User: The target is a tRNA endonuclease-like protein from unclassified Caudoviricetes.

Target sequence: MMTSKPHYVEYYYPDREDKRKELSHMISSANWMKYHHPELPFCHVPNEGMIPVQYREQLLSSGMKPGCSDFLLLAPRHGFTYAAIELKRATKDISSPVSDKQIEWLKACRAEGACSVVCYGFKSFKVFVEWYLN

Starting nanobody, numbered sequentially along the chain: QVQLQESGGGLVQAGGSLRLSCAASGSIARFFLVDWDRQAPGKQRELVATIFKSGIIDYADSVKGRFTISRDNAKNTVYLQMNSLKPEDTAVYYCNALEMRTPAEGTNYWGQGTQVTVSS

Co-folded model of the target and the binder:
């Protein structure tokens, strides 16, 4: 199911037996993009929690943005300039909530013409990207 | 209103093969994706395979290399070829199609299911 939220679109097409942690969904999504869409400018943007504490101040001072979406797909489609994609676990009951910083980022991207989305797991990511690119 | 009907299930010994069919009452060319799901007794449904309108195909890890999803638009049918069957593949198999005109206007169609039983 796709649901319009105030500042992003939610993609909820869960694989309900998929209990993997968020990082595993990120790895699957990145590998899937590499295999099926290797020509597109797409990247994972590491968040603050993936960085050793001794480097966080340095990275924040050099422009790391708390709440930045997990992925950027830098291809214009459907009148959008790019997609800003936040990835969660497969179902809402095991996922962390979309934080205020994540909402702020997605809202800002949308104001600059992005397709801002939250995808619940690898299955929802695939549904969104297949729609976005076609 | 599109109707989906699964067929091709049955009883088979471990190591055997079956081909499931999901026949649609209308054109399958407009489906955004078709899934095969399965549900074993006492378990939740799980995703087995997906074919997107674009032709992209994905499989659950538990069936990779053994199962093949395909479609025939002329026959309005999606297939699941199941090889090297194991007792743990025993389940009711469902096809489900998503038709999506816009991101907000998705419609799901579900079949009634077909029983697959794999004996040891």
């Amino acid at each position: 199911m796709m649901t319009s939220k105030p500042h992003y679109v939610e993609y909820y097409y869960p694989d309900r037996e998929d209990k993997r942690k968020e990082l595993s969904h990120m790895i699957s999504s990145a590998n899937w993009m590499k295999y099926h869409h290797p020509e597109l400018p797409f990247c994972h943007v590491p968040n603050e929690g993936m960085i050793p504490v001794q480097y966080r101040e340095q990275l924040l001072s050099s422009g790391m943005k708390p709440g930045c979406s997990d992925f950027l797909l830098l291809a214009p489609r459907h009148g959008f300039t790019y997609a800003a994609i936040e990835l969660k676990r497969a179902t809402k009951d095991i996922s962390s909530p979309v934080s205020d910083k994540q909402i702020e980022w997605l809202k800002a991207c949308r104001a600059e013409g992005a397709c801002s989305v939250v995808c619940y797991g690898f299955k929802s990511f695939k549904v969104f990207v297949e729609w976005y690119l076609n | 209103q599109v109707q989906l009907q699964e067929s091709g299930g049955g009883l088979v010994q471990a190591g055997g093969s079956l081909r499931l069919s999901c026949a649609a009452s209308g054109s399958i060319a407009r489906f955004f994706l078709v899934d095969w799901d399965r549900q074993a007794p006492g378990k939740q449904r799980e995703l087995v395979a997906t074919i997107f309108k674009s032709g992209i195909i994905d499989y659950a890890d538990s069936v990779k290399g053994r199962f093949t999803i395909s479609r025939d638009n002329a026959k309005n049918t999606v297939y699941l070829q199941m090889n090297s069957l194991k007792p743990e593949d025993t389940a009711v198999y469902y096809c489900n199609a998503l038709e999506m005109r816009t991101p907000a206007e998705g419609t799901n169609y579900w079949g009634q299911g077909t029983q697959v039983t794999v004996s040891s």

Model: All structures and binding effects here are computed by a model rather than measured.

User: What do Phe52→Met, Ile56→Leu and Met100→Gly do to the nanobody?

Model: In CDR2, Phe52 rests against target Lys126 and Glu130, and Ile56 against target Trp32 and His36. In CDR3, Met100 meets target Trp131. Together the edits are predicted to weaken binding greatly, so the starting design remains the reference. No reliable pose emerges, though losing both an aromatic ring and the Met100 side chain may remove too much packing.

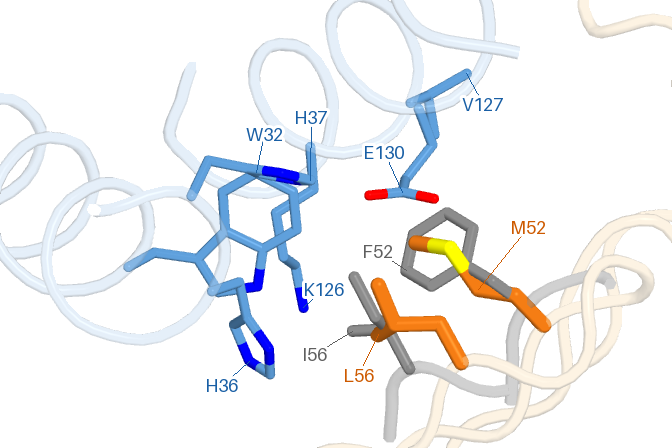
Phe52→Met and Ile56→Leu near target Trp32, His36, Lys126 and Glu130, with old side chains gray, new ones orange and target residues blue. These views use one predicted model apiece and draw its polar contacts as dashes; only those that persist from model to model count as bonds in the text.

User: What about Leu33→Tyr with Phe52→Val?

Model: Leu33, in CDR1, only grazes target Lys123 and Val127, while Phe52 lies on target Lys126 and Glu130. This design is predicted to strengthen binding and becomes the reference.

The pose shifts: Tyr33 packs against target Lys126 and Val127, and Val52 against target Trp32. Binder Asp35 and Asp37 gain salt bridges to target Lys126 and Lys123, respectively. These gains may outweigh the hydrogen bonds lost by binder Ser54 and Asp58, and Asp37's approach to the like-charged target Asp15.

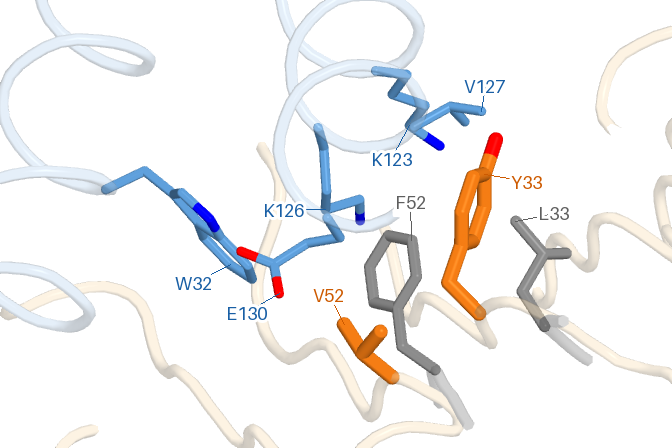
Leu33→Tyr and Phe52→Val beside target Trp32, Lys123, Lys126 and Val127.

User: How do Ile56→Ala and Asp58→Lys fare?

Model: Both CDR2 residues contact target Trp32 and His36, and Asp58 hydrogen-bonds to that histidine. The pair is predicted to diminish binding sharply. The complex is too uncertain to read, but alanine offers less nonpolar surface, and lysine may be repelled by target Lys126.

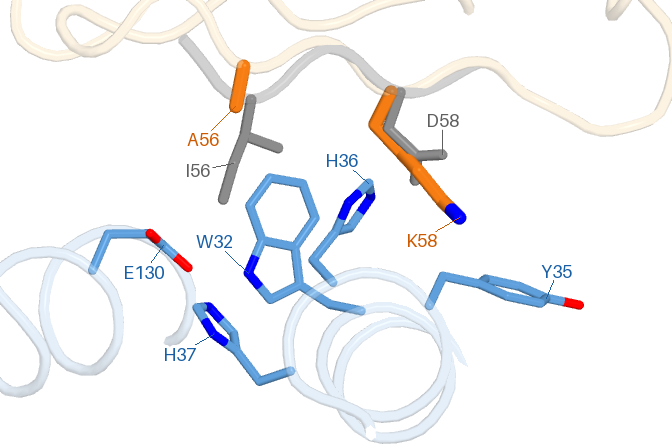
Ile56→Ala and Asp58→Lys laid onto the earlier pose, near target Trp32 and His36.

User: And Phe32→His with Pro103→Ala?

Model: Binder Phe32, in CDR1, sits against target Val127, Glu130 and Trp131. Pro103, in CDR3, touches target Met2, Tyr11 and Trp131, and its backbone hydrogen-bonds to target Met2 and Tyr13. Binding is predicted to weaken severely. Without a trustworthy pose, reduced packing around target Trp131 is only a possible cause.

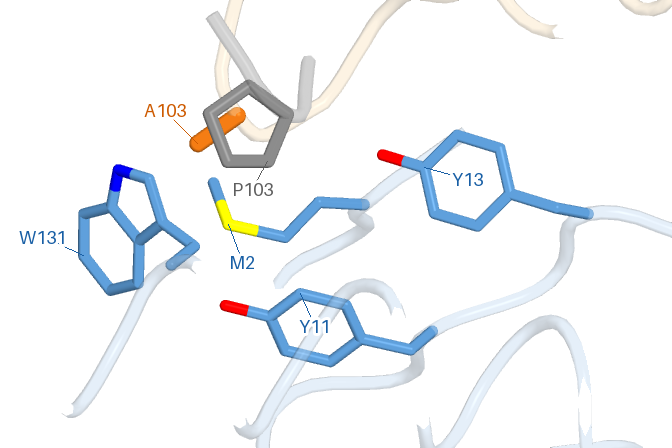
Pro103→Ala overlaid on the earlier pose, with target Met2, Tyr11, Tyr13 and Trp131.

User: What if those positions take Phe32→Leu and Pro103→Phe?

Model: The same two residues flanking target Trp131 are replaced, and the change is predicted to diminish binding greatly. The nanobody cannot be placed with confidence. Both replacements are hydrophobic, which suggests that nonpolar character alone is not enough.

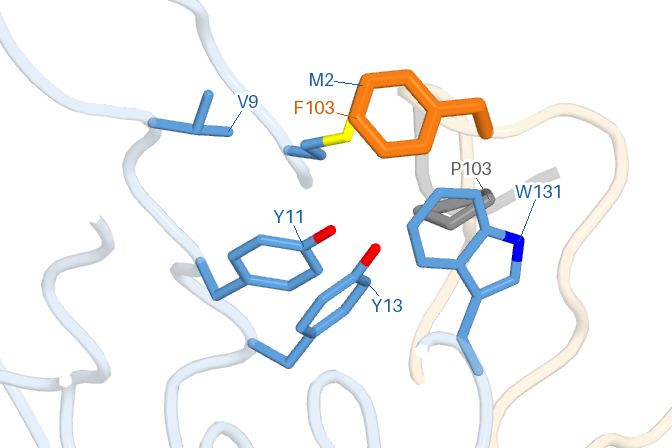
Pro103→Phe superimposed on the earlier pose, among target Met2, Val9, Tyr11 and Trp131.

User: What happens with Thr50→Pro and Ile57→Asp?

Model: In CDR2, Thr50 touches target Trp32 and hydrogen-bonds to target Lys126, while Ile57 brushes target His36. These edits are predicted to weaken binding substantially, leaving no dependable pose. Proline removes a hydroxyl and a backbone hydrogen-bond donor, so it could distort CDR2, though the aspartate may also contribute.

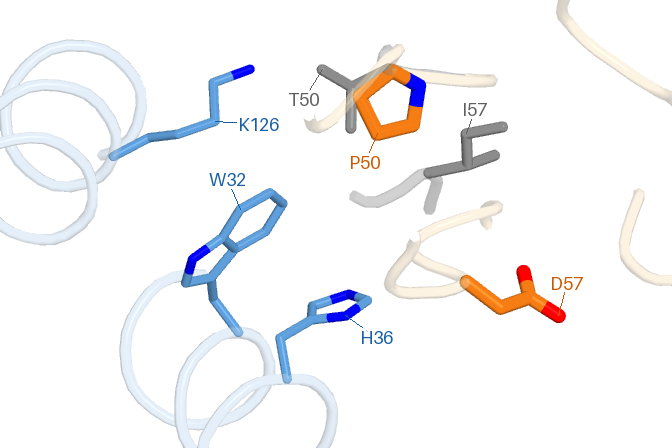
Thr50→Pro and Ile57→Asp laid onto the earlier pose, near target Trp32, His36 and Lys126.

User: How about Val52→Trp and Asn108→Gln?

Model: Val52 contacts target Trp32, and Asn108 in CDR3 hydrogen-bonds to the backbone of target Pro14. The combination is predicted to boost binding, and both edits enter the reference.

Trp52 spreads across target Lys126, Val127 and Glu130, whereas Gln108 finds no lasting partner. Binder Ser54 regains its hydrogen bond to target Glu130. Binder Asp58 bonds to target Trp32 and replaces binder Asp35 in the salt bridge with target Lys126. The broad indole covering the helix is the likelier cause, although the edits are not separated.

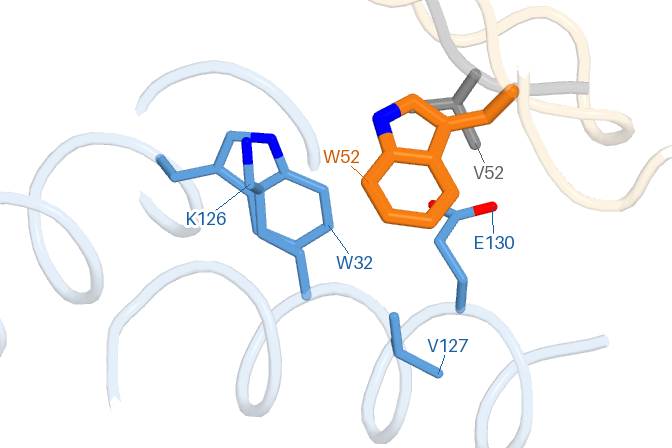
Val52→Trp with target Trp32, Lys126, Val127 and Glu130.

User: What do Ile57→Leu and Pro103→Ala give?

Model: Ile57 skims target His36. Pro103 packs against target Met2 and Trp131 and shares a backbone hydrogen bond with Met2. This design is predicted to weaken binding markedly. Leu57 remains peripheral, while Ala103 keeps only the packing with Met2, so a looser CDR3 anchor plausibly explains the loss.

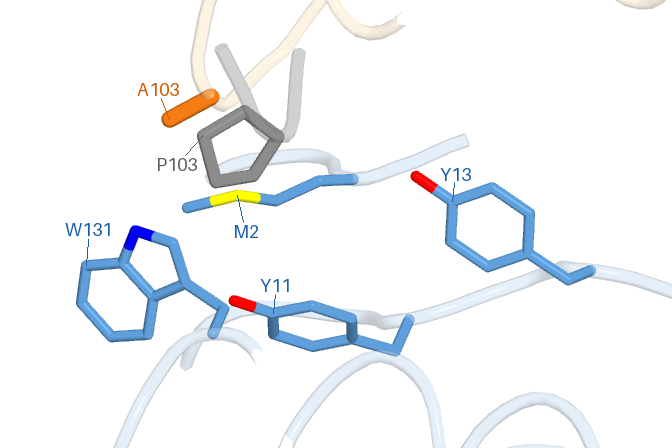
Pro103→Ala beside target Met2, Tyr11, Tyr13 and Trp131.

User: And Phe32→His, Arg101→Tyr and Pro103→Ala together?

Model: Phe32 lies on target Val127, Glu130 and Trp131, Arg101 in CDR3 has no stable contact, and Pro103 holds target Met2 and Trp131. The trio is predicted to strengthen binding, making this the reference.

His32 hydrogen-bonds to the backbone of target Val127 while still touching Glu130 and Trp131. Ala103 meets target Trp131, and its backbone bonds to target Tyr11. Binder Trp52, Ile56 and Asp58 all gain packing with target Trp32. The new bonds may help, but context evidently matters: the edits at 32 and 103 fare badly without Trp52, Gln108 and Tyr101. Tyr101 makes no persistent contact, so its role is unexplained.

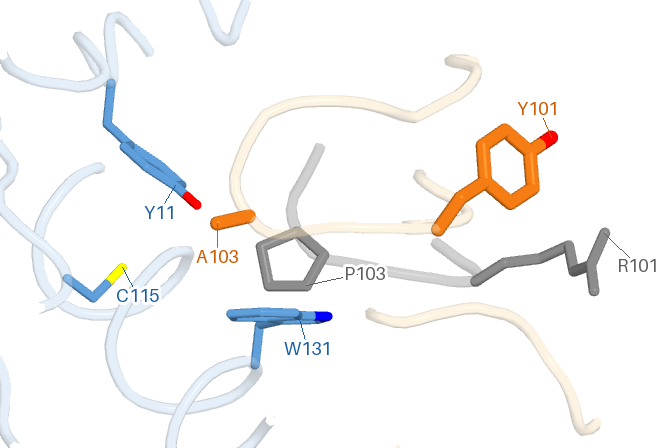
Pro103→Ala and Arg101→Tyr, with the old binder laid onto the new pose and target Tyr11, Cys115 and Trp131 drawn.

User: What comes of Ala104→Trp and Gly106→Val?

Model: In CDR3, Ala104 touches target Val9 and Gly106 just reaches target Met2. Enlarging both is predicted to diminish binding steeply. No pose is convincing; the loop may lack room for tryptophan or need glycine's flexibility.

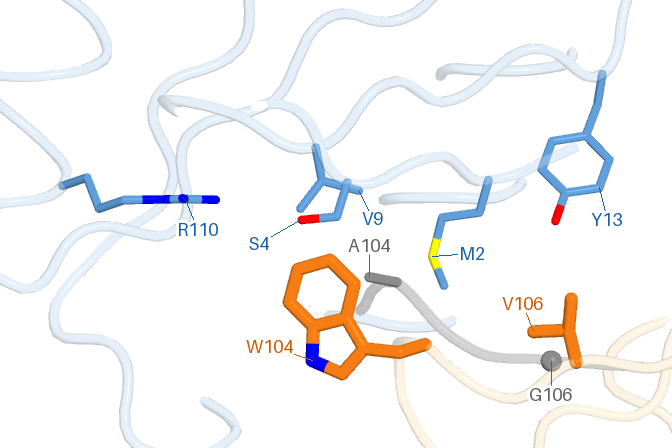
Ala104→Trp and Gly106→Val near target Met2, Ser4, Val9 and Tyr13.

User: What about Ala103→Lys with Glu105→Trp?

Model: Ala103 engages target Tyr11 and Trp131, while nearby Glu105 grazes target Met2. A large weakening of binding is predicted. Lys103 keeps those contacts and adds target Val9 and Phe80, and Trp105 stays marginal. Burying a charge among nonpolar residues may be costly. Binder Trp52 and Asp58 also lose their packing with target Trp32, and binder Met100 loses target Tyr11.

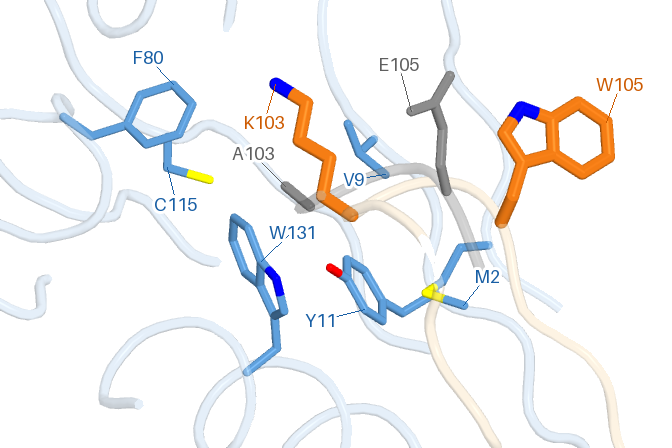
Ala103→Lys and Glu105→Trp with target Met2, Val9, Tyr11, Phe80 and Trp131.

User: How do His32→Lys and Tyr33→Phe compare?

Model: His32 bonds to the backbone of target Val127 and touches Glu130 and Trp131, while Tyr33 rests on target Lys123 and Val127. These CDR1 edits are predicted to weaken binding greatly. Phe33 retains both partners, but Lys32 keeps only Trp131. That points toward the lost histidine, without excluding a role for the tyrosine hydroxyl.

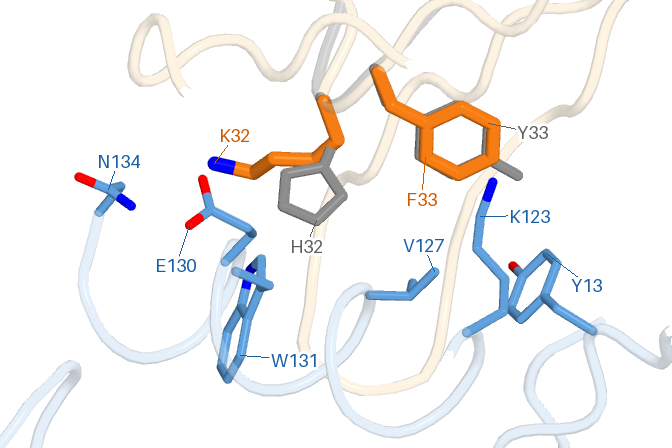
His32→Lys and Tyr33→Phe beside target Lys123, Val127, Glu130 and Trp131.

User: And Leu98→Phe with Thr102→Asn?

Model: In CDR3, Leu98 leans on target Tyr13, and Thr102 lightly touches target Met2 and Trp131. The design is predicted to diminish binding. Phe98 reaches Met2 as well as Tyr13, and Asn102 stays at the fringe, so the contacts do not explain the decline.

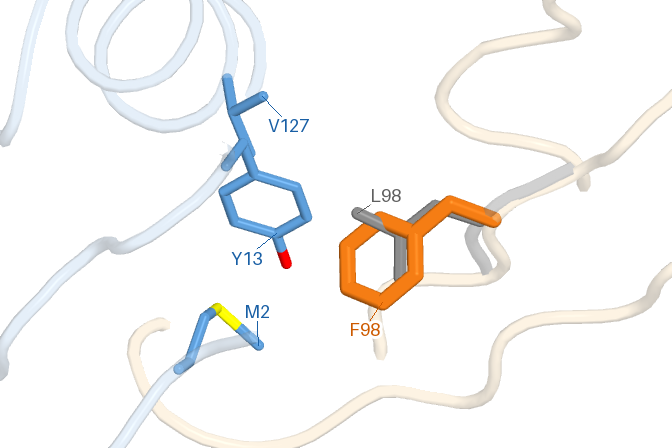
Leu98→Phe near target Met2, Tyr13 and Val127.

User: What follows from Met100→Gly and Glu105→Thr?

Model: Met100 nestles among target Met2, Tyr11 and Trp131, whereas Glu105 hardly meets Met2. Binding is predicted to diminish drastically, and the placement becomes uncertain. Glycine probably leaves a gap in this hydrophobic cluster and loosens the loop, though that edit never appears alone.

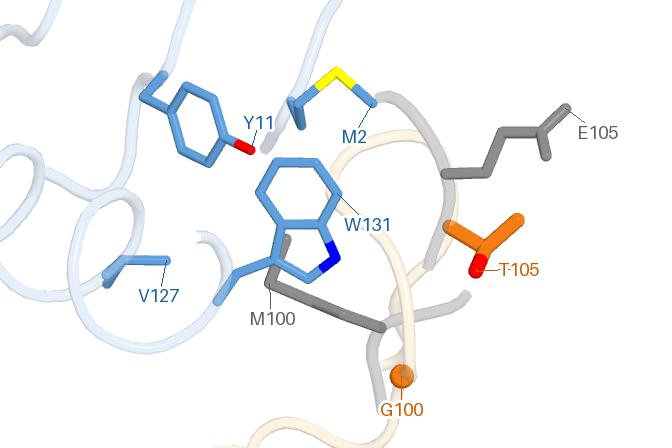
Met100→Gly and Glu105→Thr with target Met2, Tyr11, Val127 and Trp131.

User: What about Asp35→Gln, Trp52→Glu and Ala104→Val?

Model: Asp35, in CDR1, forms a salt bridge with target Lys123. Trp52 covers target Trp32, Lys126, Val127 and Glu130, and Ala104 meets target Val9. This set is predicted to weaken binding severely. No reliable structure results, but the edits remove a charge pair and a large ring, and may put an acid beside target Glu130.

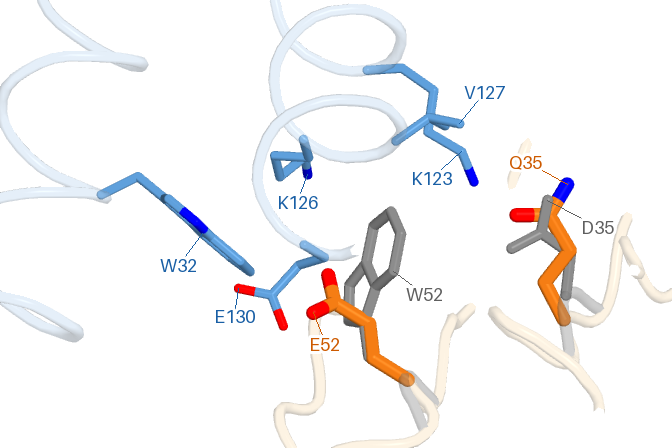
Trp52→Glu and Asp35→Gln overlaid on the earlier pose, near target Trp32, Lys123, Lys126 and Glu130.

User: How does Asp58→Tyr with Thr102→Ser fare?

Model: Asp58 touches target Trp32 and pairs with target Lys126, while Thr102 skims target Met2 and Trp131. The edits are predicted to diminish binding sharply. The pose is unresolved, but trading a salt bridge for a bulky ring seems a likelier cause than trimming a peripheral threonine.

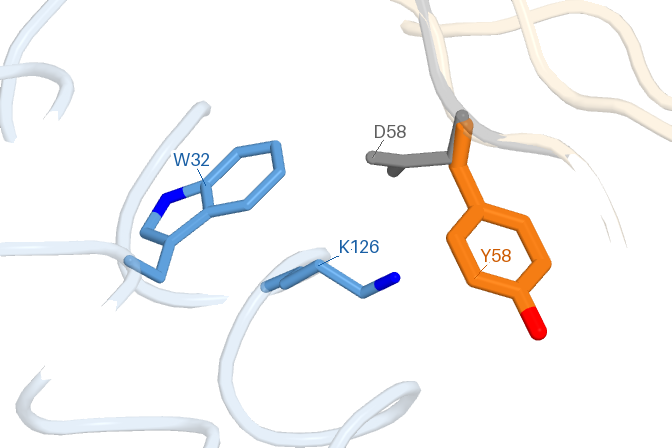
Asp58→Tyr laid onto the earlier pose, beside target Trp32 and Lys126.

User: And Trp52→Met with Ala103→His?

Model: Trp52 spans target Trp32, Lys126, Val127 and Glu130, and Ala103 engages target Tyr11 and Trp131. This pairing is predicted to weaken binding substantially. Met52 loses Trp32 and Val127, while His103 adds target Val9, Phe80 and Cys115. Thinner coverage of the helices, a polar ring in a nonpolar pocket, or both could be responsible.

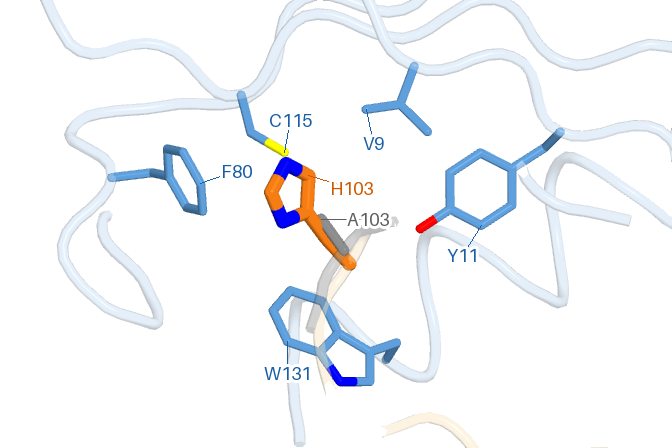
Ala103→His among target Val9, Tyr11, Phe80, Cys115 and Trp131.

User: What do Ser54→Ala and Ala103→Val do?

Model: Ser54, in CDR2, hydrogen-bonds to target Glu130, and Ala103 contacts target Tyr11 and Trp131. Binding is predicted to stay about the same, so the reference stands. Ala54 loses the bond and merely brushes target Asn134. Val103 keeps alanine's contacts and adds target Val9 and Phe128, so extra packing may offset the lost bond.

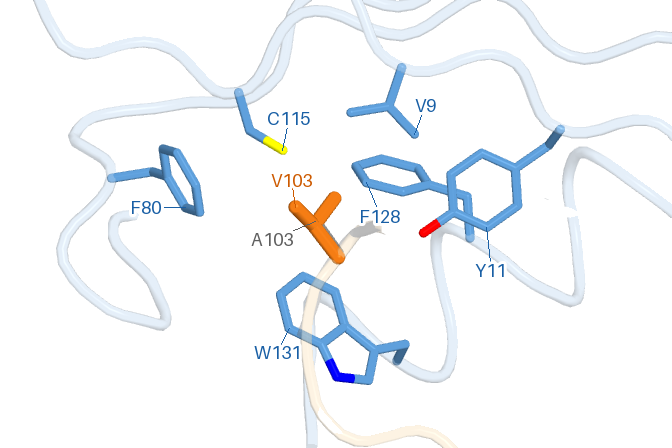
Ala103→Val among target Val9, Tyr11, Phe128 and Trp131.

User: Which design is best overall?

Model: It is the current reference, carrying Phe32→His, Leu33→Tyr, Phe52→Trp, Arg101→Tyr, Pro103→Ala and Asn108→Gln. Together these are predicted to strengthen binding greatly over the start, with a confidently modelled interface.

Its sequence: QVQLQESGGGLVQAGGSLRLSCAASGSIARFHYVDWDRQAPGKQRELVATIWKSGIIDYADSVKGRFTISRDNAKNTVYLQMNSLKPEDTAVYYCNALEMYTAAEGTQYWGQGTQVTVSS

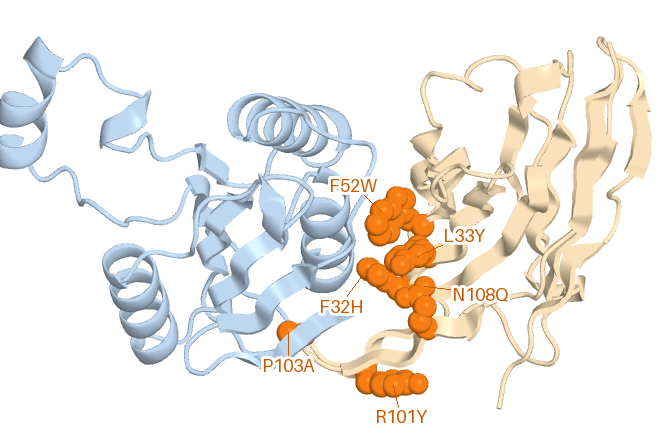
The whole final complex, with the target pale blue, the binder pale orange and side chains that differ from the start as orange spheres.

User: What does this target want from a binder?

Model: The predictions favor rings along the target helix from Lys123 to Trp131: binder Tyr33, a broad Trp52, and His32, which in this setting also bonds to the target backbone. Around them, binder Asp35 and Asp58 pair with target Lys123 and Lys126, binder Ser54 bonds to target Glu130, and binder Ile56 covers target Trp32 and His36.

In CDR3 they favor nonpolar side chains: Leu98 on target Tyr13, Met100 among target Met2, Tyr11 and Trp131, and Ala104 on target Val9. Binder position 103 suits a compact residue such as alanine or valine, depending on the surrounding sequence.

They disfavor designs with glycine at binder position 100, lysine at 32, lysine or histidine at 103, proline at 50, added bulk at 104 and 106, or replacements for Trp52 or Asp58. Because the edits come in groups, each of these preferences is an inference from combinations.